Researcher: The target is a nucleotidyltransferase domain-containing protein from Bacillota: MVRSFAEAAAVIRTTVMDKYPQVSRAFIFGSFADGVQTADSDLDVLIETRVAMGLSFLSLIQDIERAAGLVVDVITTRQALELESKFGYEITKKARIVYERAED

The starting nanobody is: QVQLVESGGGLVQAGGSLRLSCAASGSSLNFTHMGWYRQAPGKQRELVATIVVGFNIYYADSVKGRFTISRDNAKNTVYLQMNSLKPEDTAVYYCRHSTFKGPGLESYWGQGTQVTVSS

The two are predicted to dock like this:
Amino acid sequence: MVRSFAEAAAVIRTTVMDKYPQVSRAFIFGSFADGVQTADSDLDVLIETRVAMGLSFLSLIQDIERAAGLVVDVITTRQALELESKFGYEITKKARIVYERAED
Amino acid sequence: QVQLVESGGGLVQAGGSLRLSCAASGSSLNFTHMGWYRQAPGKQRELVATIVVGFNIYYADSVKGRFTISRDNAKNTVYLQMNSLKPEDTAVYYCRHSTFKGPGLESYWGQGTQVTVSS
């Protein structure tokens, strides 16, 4: 079971790099990003995609949960902007990047 | 405080159908994720179906085409319609919702409802 930001980052990076080319950047937010996670914390993940995840979205969640051994919440940058607009949450400002795919 | 209560589990023959319900109560029912996990004996809990912000609906490959997640906002209830059930679908099914609390998302879970599919 992942317990630290560094362990969580490694799991996300490994999962995304080889299996999910749709993902251009990945971030951690929430308690793991703030260093205040507990044994009961979810792992909160923000992804930026070049193309829609489609059928891959749920499999990405399952793969990270399986590797991390805890509940994983994934939202896209578009979903995060909608939540920030509607409810005033601070998601993107507090997110810490853990993966960025090289592009031209 | 948020409470989730599942219902609709039971014993059914392979090929049959069940409809699970998850009623939410409490304050601040602005959920970001609304969905269903299942856990078979000796296996890790797995996400089965979820509704994410707005109308985005996603299914695990193992249930796609057979299960349908839906919601009734007036009743604060999420449903899982399970058709063409297989013995492999035997598990405790958990309703799980999430909402923002503090720095990130926090989970709320129901107590689980048993689904048993006999061959």

Modeller: All structures and binding effects here are computed predictions, not measurements.

Researcher: Tell me if N56Q/Y58L compromises binding.

Modeller: Yes, predicted binding suffers badly. In the binder's CDR2, Gln56 loses Asn56's marginal contact with target Gln79. Leu58 still meets target Phe57 and Leu58, though perhaps less snugly than an aromatic ring. The starting design remains the template, our best so far.

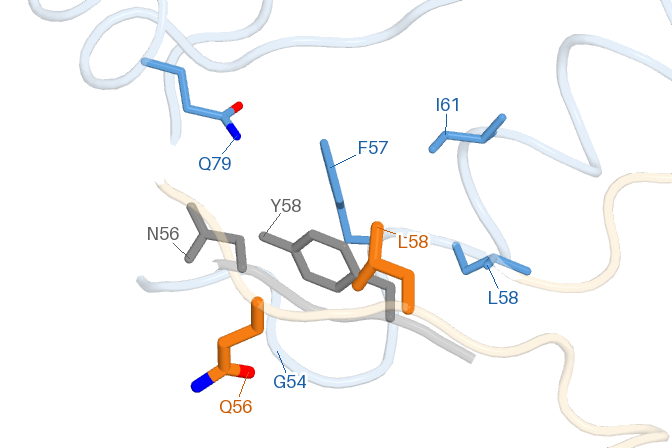
N56Q/Y58L near target Phe57, Leu58 and Gln79, with old side chains gray, new ones orange and target residues blue. Dashes in these pictures mark polar contacts in a single prediction; some don't hold up in repeat predictions, and the text doesn't count them.

Researcher: Up, down, or flat: binding after P103G/L105F?

Modeller: Up, in the prediction, and this becomes the template. In CDR3, Gly103 trades proline's packing for a backbone-to-backbone hydrogen bond with target Gly30. Phe105 keeps leucine's backbone bond to target Asp44 and its contact with Asp73, while adding packing against Phe29, Asp44 and Ile75. A more flexible loop and a broader ring may both contribute.

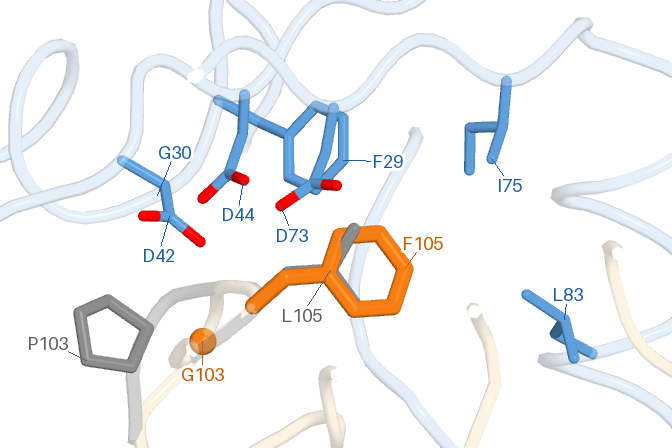
P103G/L105F with target Phe29, Gly30, Asp44, Asp73 and Ile75.

Researcher: Would T50K/G104R help or hurt the interaction?

Modeller: Hurt, severely, as modelled. Lys50 in CDR2 gains a salt bridge to target Asp73, but Arg104 in CDR3 only grazes the target, and binder Gly103 loses its bond to target Gly30. Binder His33 and Lys64 also lose contacts, so the long side chains may unsettle the fit.

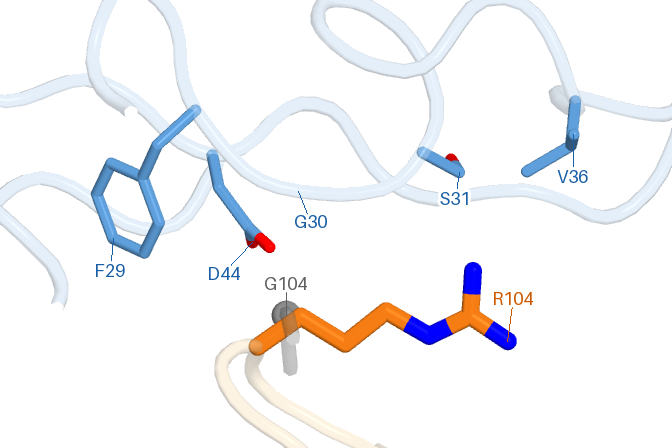
G104R beside target Phe29, Gly30, Ser31, Val36 and Asp44.

Researcher: Would you expect F55R/S98A to loosen the binder's hold?

Modeller: No, the predicted hold tightens, and both replacements join the template. In CDR2, Phe55 rests against target Gln79 and Glu82, whereas Arg55 forms a salt bridge with Glu82, plausibly a better match for an acidic spot. Ala98 in CDR3 gives up a faint contact with target Asp73. Their separate contributions are unknown.

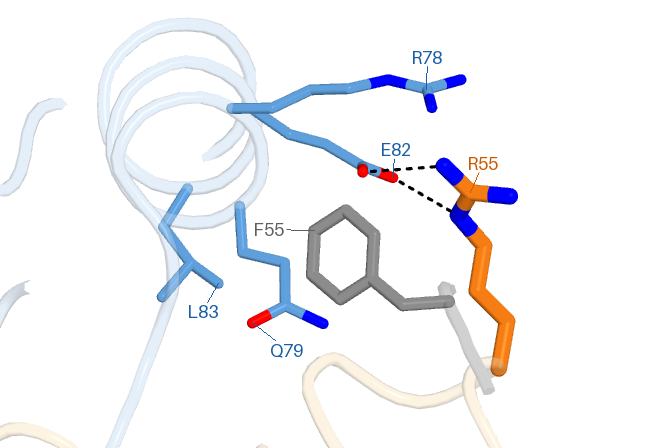
F55R with target Arg78, Gln79, Glu82 and Leu83.

Researcher: Does G104R/F105L compromise binding?

Modeller: Yes, the computed loss is large. Arg104 makes a salt bridge with target Asp34, but binder Gly103 again loses its backbone bond. Leu105 lacks the ring's reach to target Ile75 and Leu83 and drops the backbone bond to Asp44. The new charge pair apparently cannot compensate.

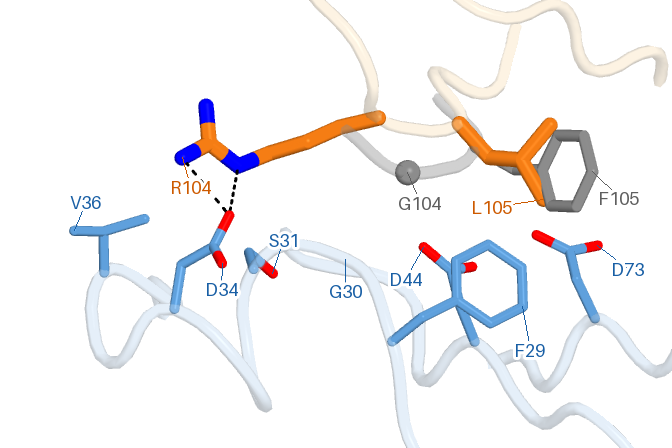
G104R/F105L among target Phe29, Gly30, Asp34, Asp44 and Asp73.

Researcher: Is binding up, down, or flat after N30Y/G104H?

Modeller: Far down, by prediction. In CDR1, Tyr30 loses the contact Asn30 makes with target Phe87. His104 leans on target Gly30, whose bond to binder Gly103 disappears. Glycine at 104 may allow a close approach that side chains obstruct.

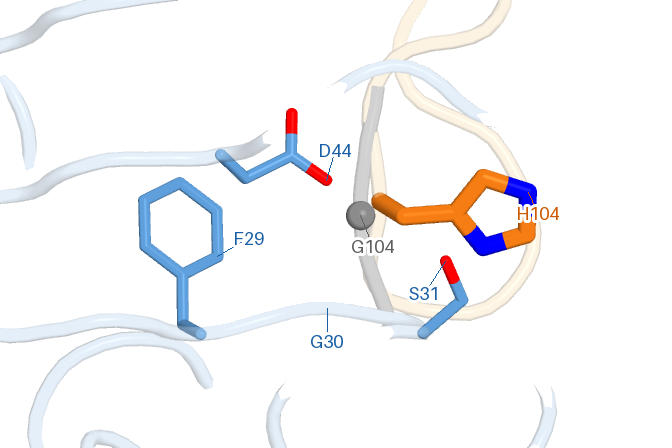
G104H near target Phe29, Gly30, Ser31 and Asp44.

Researcher: Would F100W/F105R help or hurt?

Modeller: It is predicted to hurt greatly. In CDR3, Trp100 gains target Phe29, Gly30 and a backbone bond to Tyr89, but leaves Ile91. Arg105 pairs with target Asp44 and Asp73 while abandoning Phe29, Ile75 and Leu83, and binder Gly103 loses its bond. Hydrophobic packing may matter more here than matching the nearby acids.

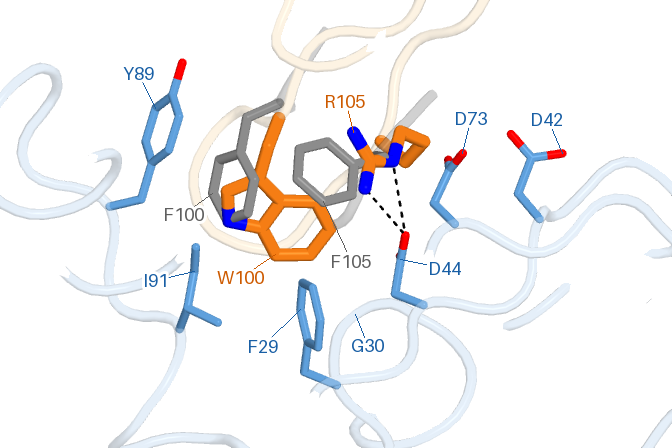
F100W/F105R with target Phe29, Asp44, Asp73, Tyr89 and Ile91.

Researcher: Would you expect Y59M/F105Y to loosen the hold?

Modeller: Yes, the expected hold is much looser. In the template, CDR2's Tyr59 only brushes target Leu58, while binder Phe105 is closely surrounded. The variant cannot be placed reliably on the target, so its contacts offer no explanation.

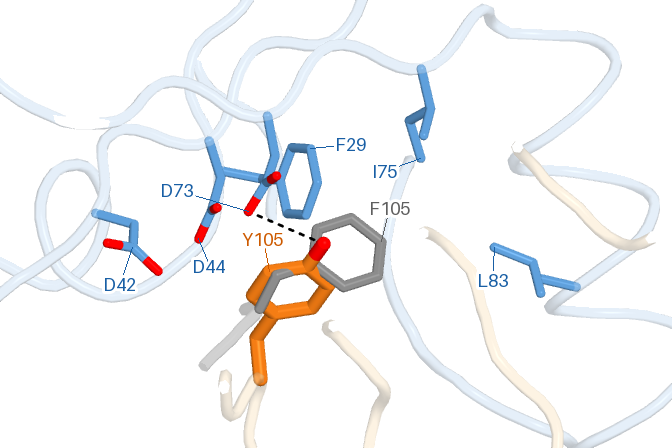
F105Y with target Phe29, Asp44, Asp73, Ile75 and Leu83.

Researcher: Tell me whether F100Y/F105A compromises binding.

Modeller: Yes, heavily, in the model. Tyr100 keeps target Tyr89 but exchanges Ile91 for Phe29. Ala105 retains the backbone bond to target Asp44, yet its methyl group misses Phe29, Ile75 and Leu83. Lost hydrophobic contact is a likely cost.

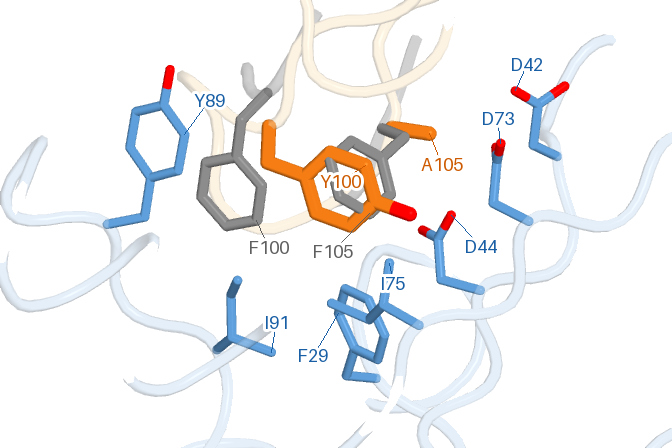
F100Y/F105A near target Phe29, Asp44, Ile75, Tyr89 and Ile91.

Researcher: Up, down, or flat with T32Y/F105Y?

Modeller: Predicted binding is sharply down. Tyr32 in CDR1 keeps target Leu83 and adds Phe87 and Tyr89. Tyr105 preserves most of phenylalanine's contacts but loses target Leu83, while binder Gln44 loses its packing with target Arg66, and binder Asn56 its bond to target Gln79. The extra bulk may shift the binder, though these contacts hardly explain so large a drop.

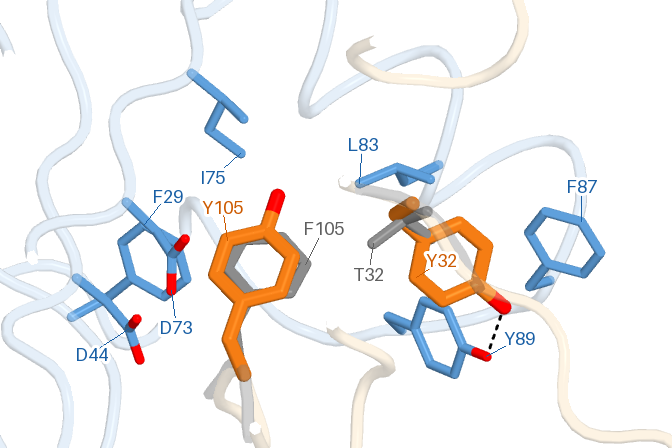
T32Y/F105Y with target Phe29, Ile75, Leu83, Phe87 and Tyr89.

Researcher: Would G104L/F105L help or hurt the interaction?

Modeller: Hurt, by a wide computed margin. It adds bulk where binder Gly104 skims target Phe29, Gly30 and Asp44, and removes the neighbouring ring. No dependable arrangement of the complex emerges, so crowding and lost packing remain guesses.

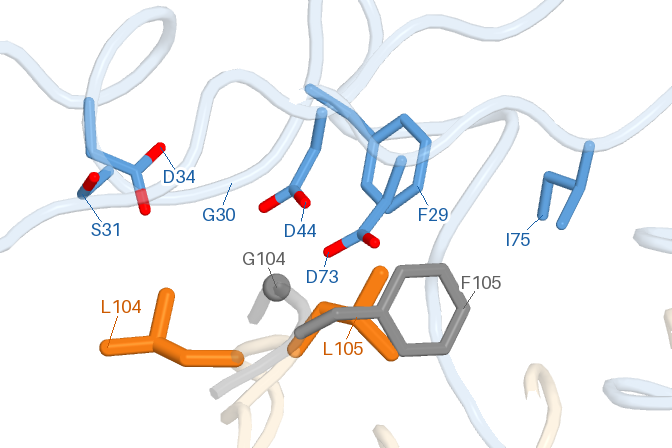
G104L/F105L with target Phe29, Gly30, Asp44, Asp73 and Ile75.

Researcher: Should F100W/S107H loosen the binder's hold?

Modeller: Yes, the modelled hold loosens. Trp100 keeps target Tyr89 and Ile91 and adds Phe29 and Glu90, while His107 in CDR3 hydrogen-bonds to target Asp42 as serine does. The cost may lie elsewhere: binder Arg55 nears the like-charged target Lys86, binder Asn56 loses its hydrogen bond, and binder Phe105 leaves target Leu83.

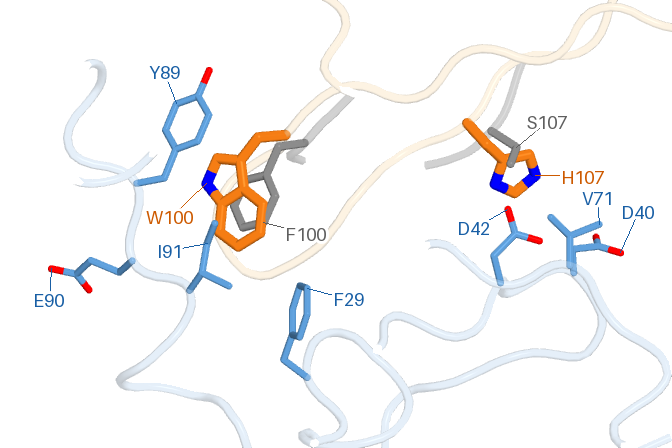
F100W/S107H near target Phe29, Asp42, Tyr89, Glu90 and Ile91.

Researcher: Tell me if V53L/N56D compromises binding.

Modeller: No, predicted binding is about the same, and the template stays. Both CDR2 replacements preserve their roles: Leu53 lies against target Gln79 and Leu83 like valine, and Asp56 hydrogen-bonds to Gln79 like asparagine. New packing by binder Phe31 may offset contacts lost by binder Tyr58 and Phe105.

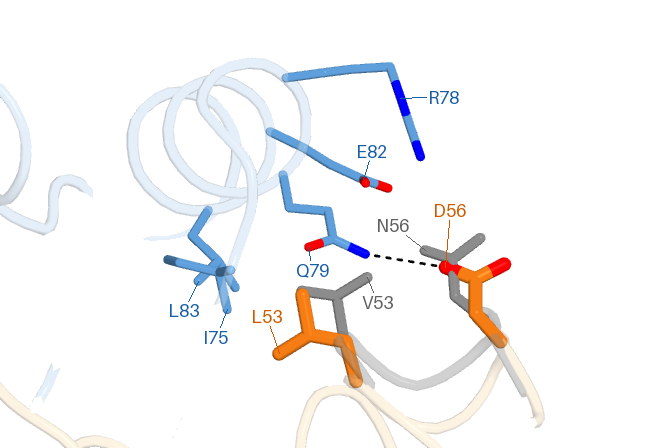
V53L/N56D beside target Arg78, Gln79, Glu82 and Leu83.

Researcher: After N56H/G104L, is binding up, down, or flat?

Modeller: Down steeply, as computed. The variant replaces the asparagine that bonds to target Gln79 and again enlarges binder position 104. Its placement is too uncertain to say which contacts survive.

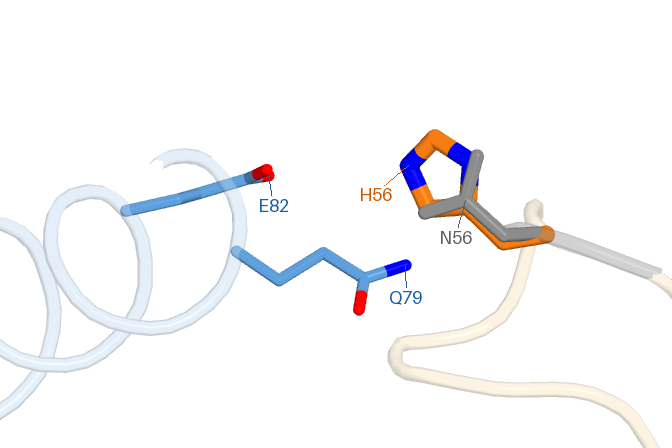
N56H laid onto the template's pose, near target Gln79 and Glu82.

Researcher: Does V52F/E106Y help or hurt?

Modeller: It hurts predicted binding badly. Phe52 in CDR2 packs against target Ile75, but binder Val53 loses target Gln79 and Leu83, and binder Arg55 loses its salt bridge. The ring may push CDR2 off that target helix. Tyr106 in CDR3, like the glutamate it replaces, scarcely reaches target Asp42.

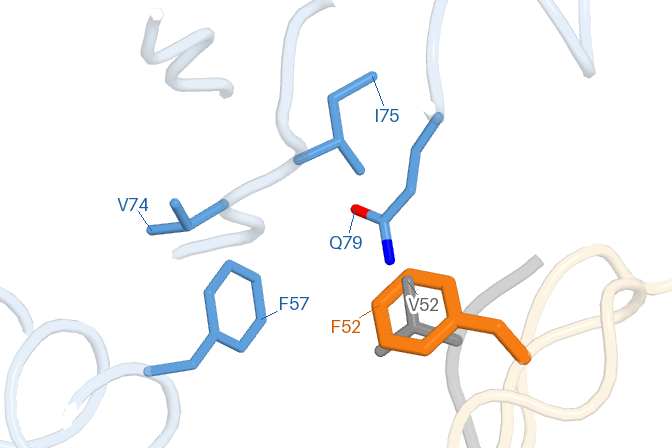
V52F with target Phe57, Val74, Ile75 and Gln79.

Researcher: Would you expect G103N/G104A to loosen the hold?

Modeller: Yes, it is predicted to loosen. Asn103 hydrogen-bonds to target Asp34 in place of glycine's backbone bond to Gly30, and Ala104 now rests on that target glycine. Even modest side chains seem to suit this stretch of CDR3 less well than two glycines.

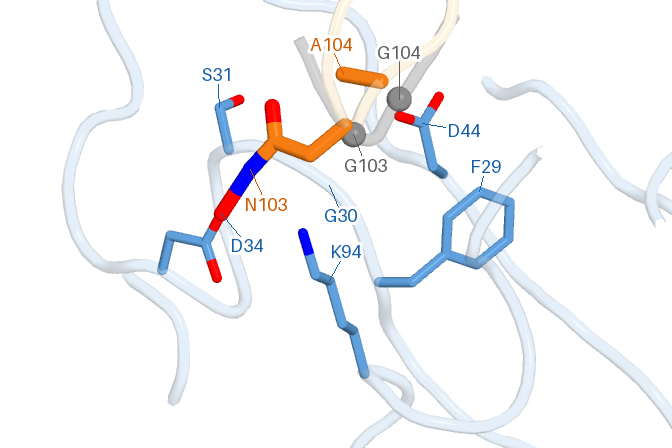
G103N/G104A near target Phe29, Gly30, Ser31 and Asp34.

Researcher: Is binding compromised by V53L/F100L?

Modeller: Yes, modelled binding weakens. Leu53 keeps valine's contacts, while Leu100 holds target Tyr89 but loses Ile91. Since V53L is tolerated alongside N56D, the missing ring at 100 is the likelier cause, though it is not isolated.

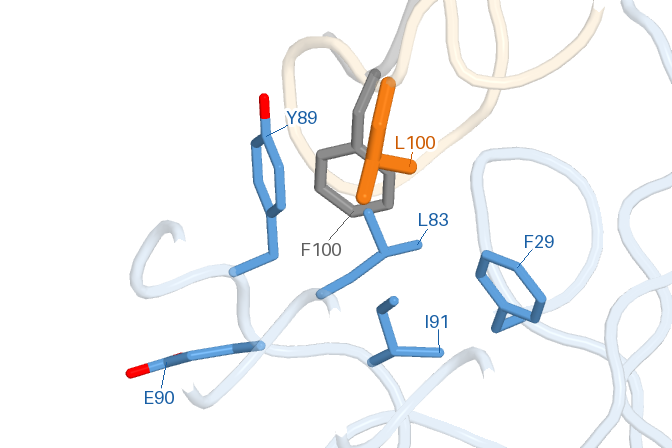
F100L with target Phe29, Tyr89, Glu90 and Ile91.

Researcher: Up, down, or flat: binding after N30I/R96H?

Modeller: Far down, in the prediction. The template's Asn30 touches target Phe87, and its Arg96 in CDR3 forms salt bridges with target Asp42 and Asp73. A shorter, mostly neutral histidine would probably serve those acids poorly, but there is no trustworthy structure to confirm that.

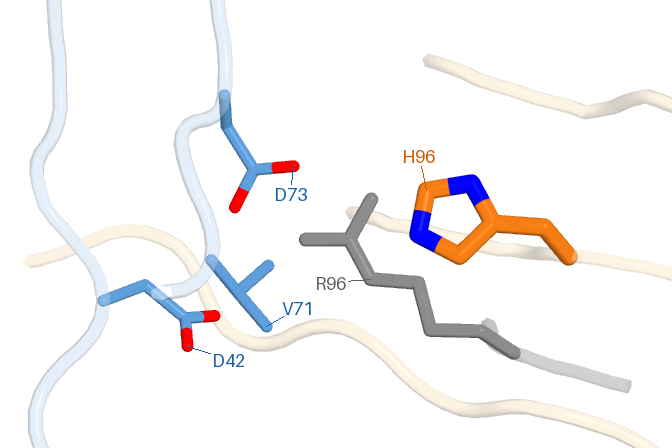
R96H with target Asp42, Val71 and Asp73.

Researcher: Which design is best overall?

Modeller: The template carrying F55R/S98A/P103G/L105F, with a confidently modelled interface and far better predicted binding than the start: QVQLVESGGGLVQAGGSLRLSCAASGSSLNFTHMGWYRQAPGKQRELVATIVVGRNIYYADSVKGRFTISRDNAKNTVYLQMNSLKPEDTAVYYCRHATFKGGGFESYWGQGTQVTVSS

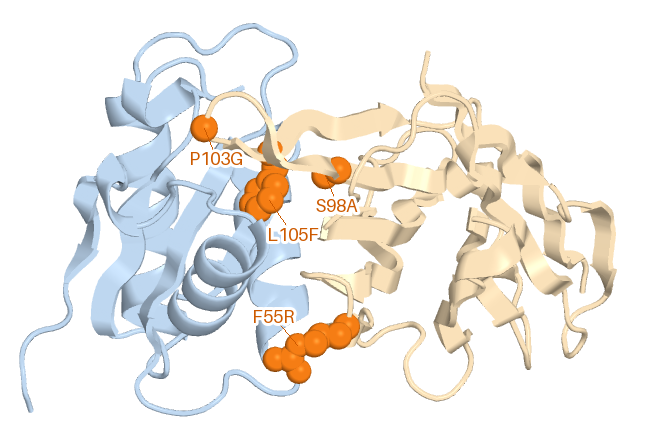
The whole final complex, with the target pale blue, the binder pale orange and side chains that differ from the start as orange spheres.

Researcher: What does this target want from a binder?

Modeller: The predictions favor a CDR3 combining aromatic packing with a close backbone approach. That means Phe100 against target Tyr89 and Ile91, Phe105 against target Phe29, Ile75 and Leu83, and glycines at 103 and 104 beside target Gly30. Binder Arg96 supplies positive charge for target Asp42 and Asp73, and binder Ser107 adds a hydrogen bond to Asp42.

In CDR2, they favor Arg55 opposite target Glu82, an aliphatic residue at 53, a short hydrogen-bonding one at 56, and Tyr58 against target Phe57 and Leu58. The binder's framework also makes contact through Tyr37, Gln44, Leu47, Lys64 and Trp109, where alternatives are untested.

Because replacements come in pairs, each single-position preference is an inference. With that caution, the predictions argue against any side chain at binder position 104, replacing the phenylalanine at 100 or 105, adding bulk at 52, or gaining a salt bridge at the expense of backbone bonds and hydrophobic packing.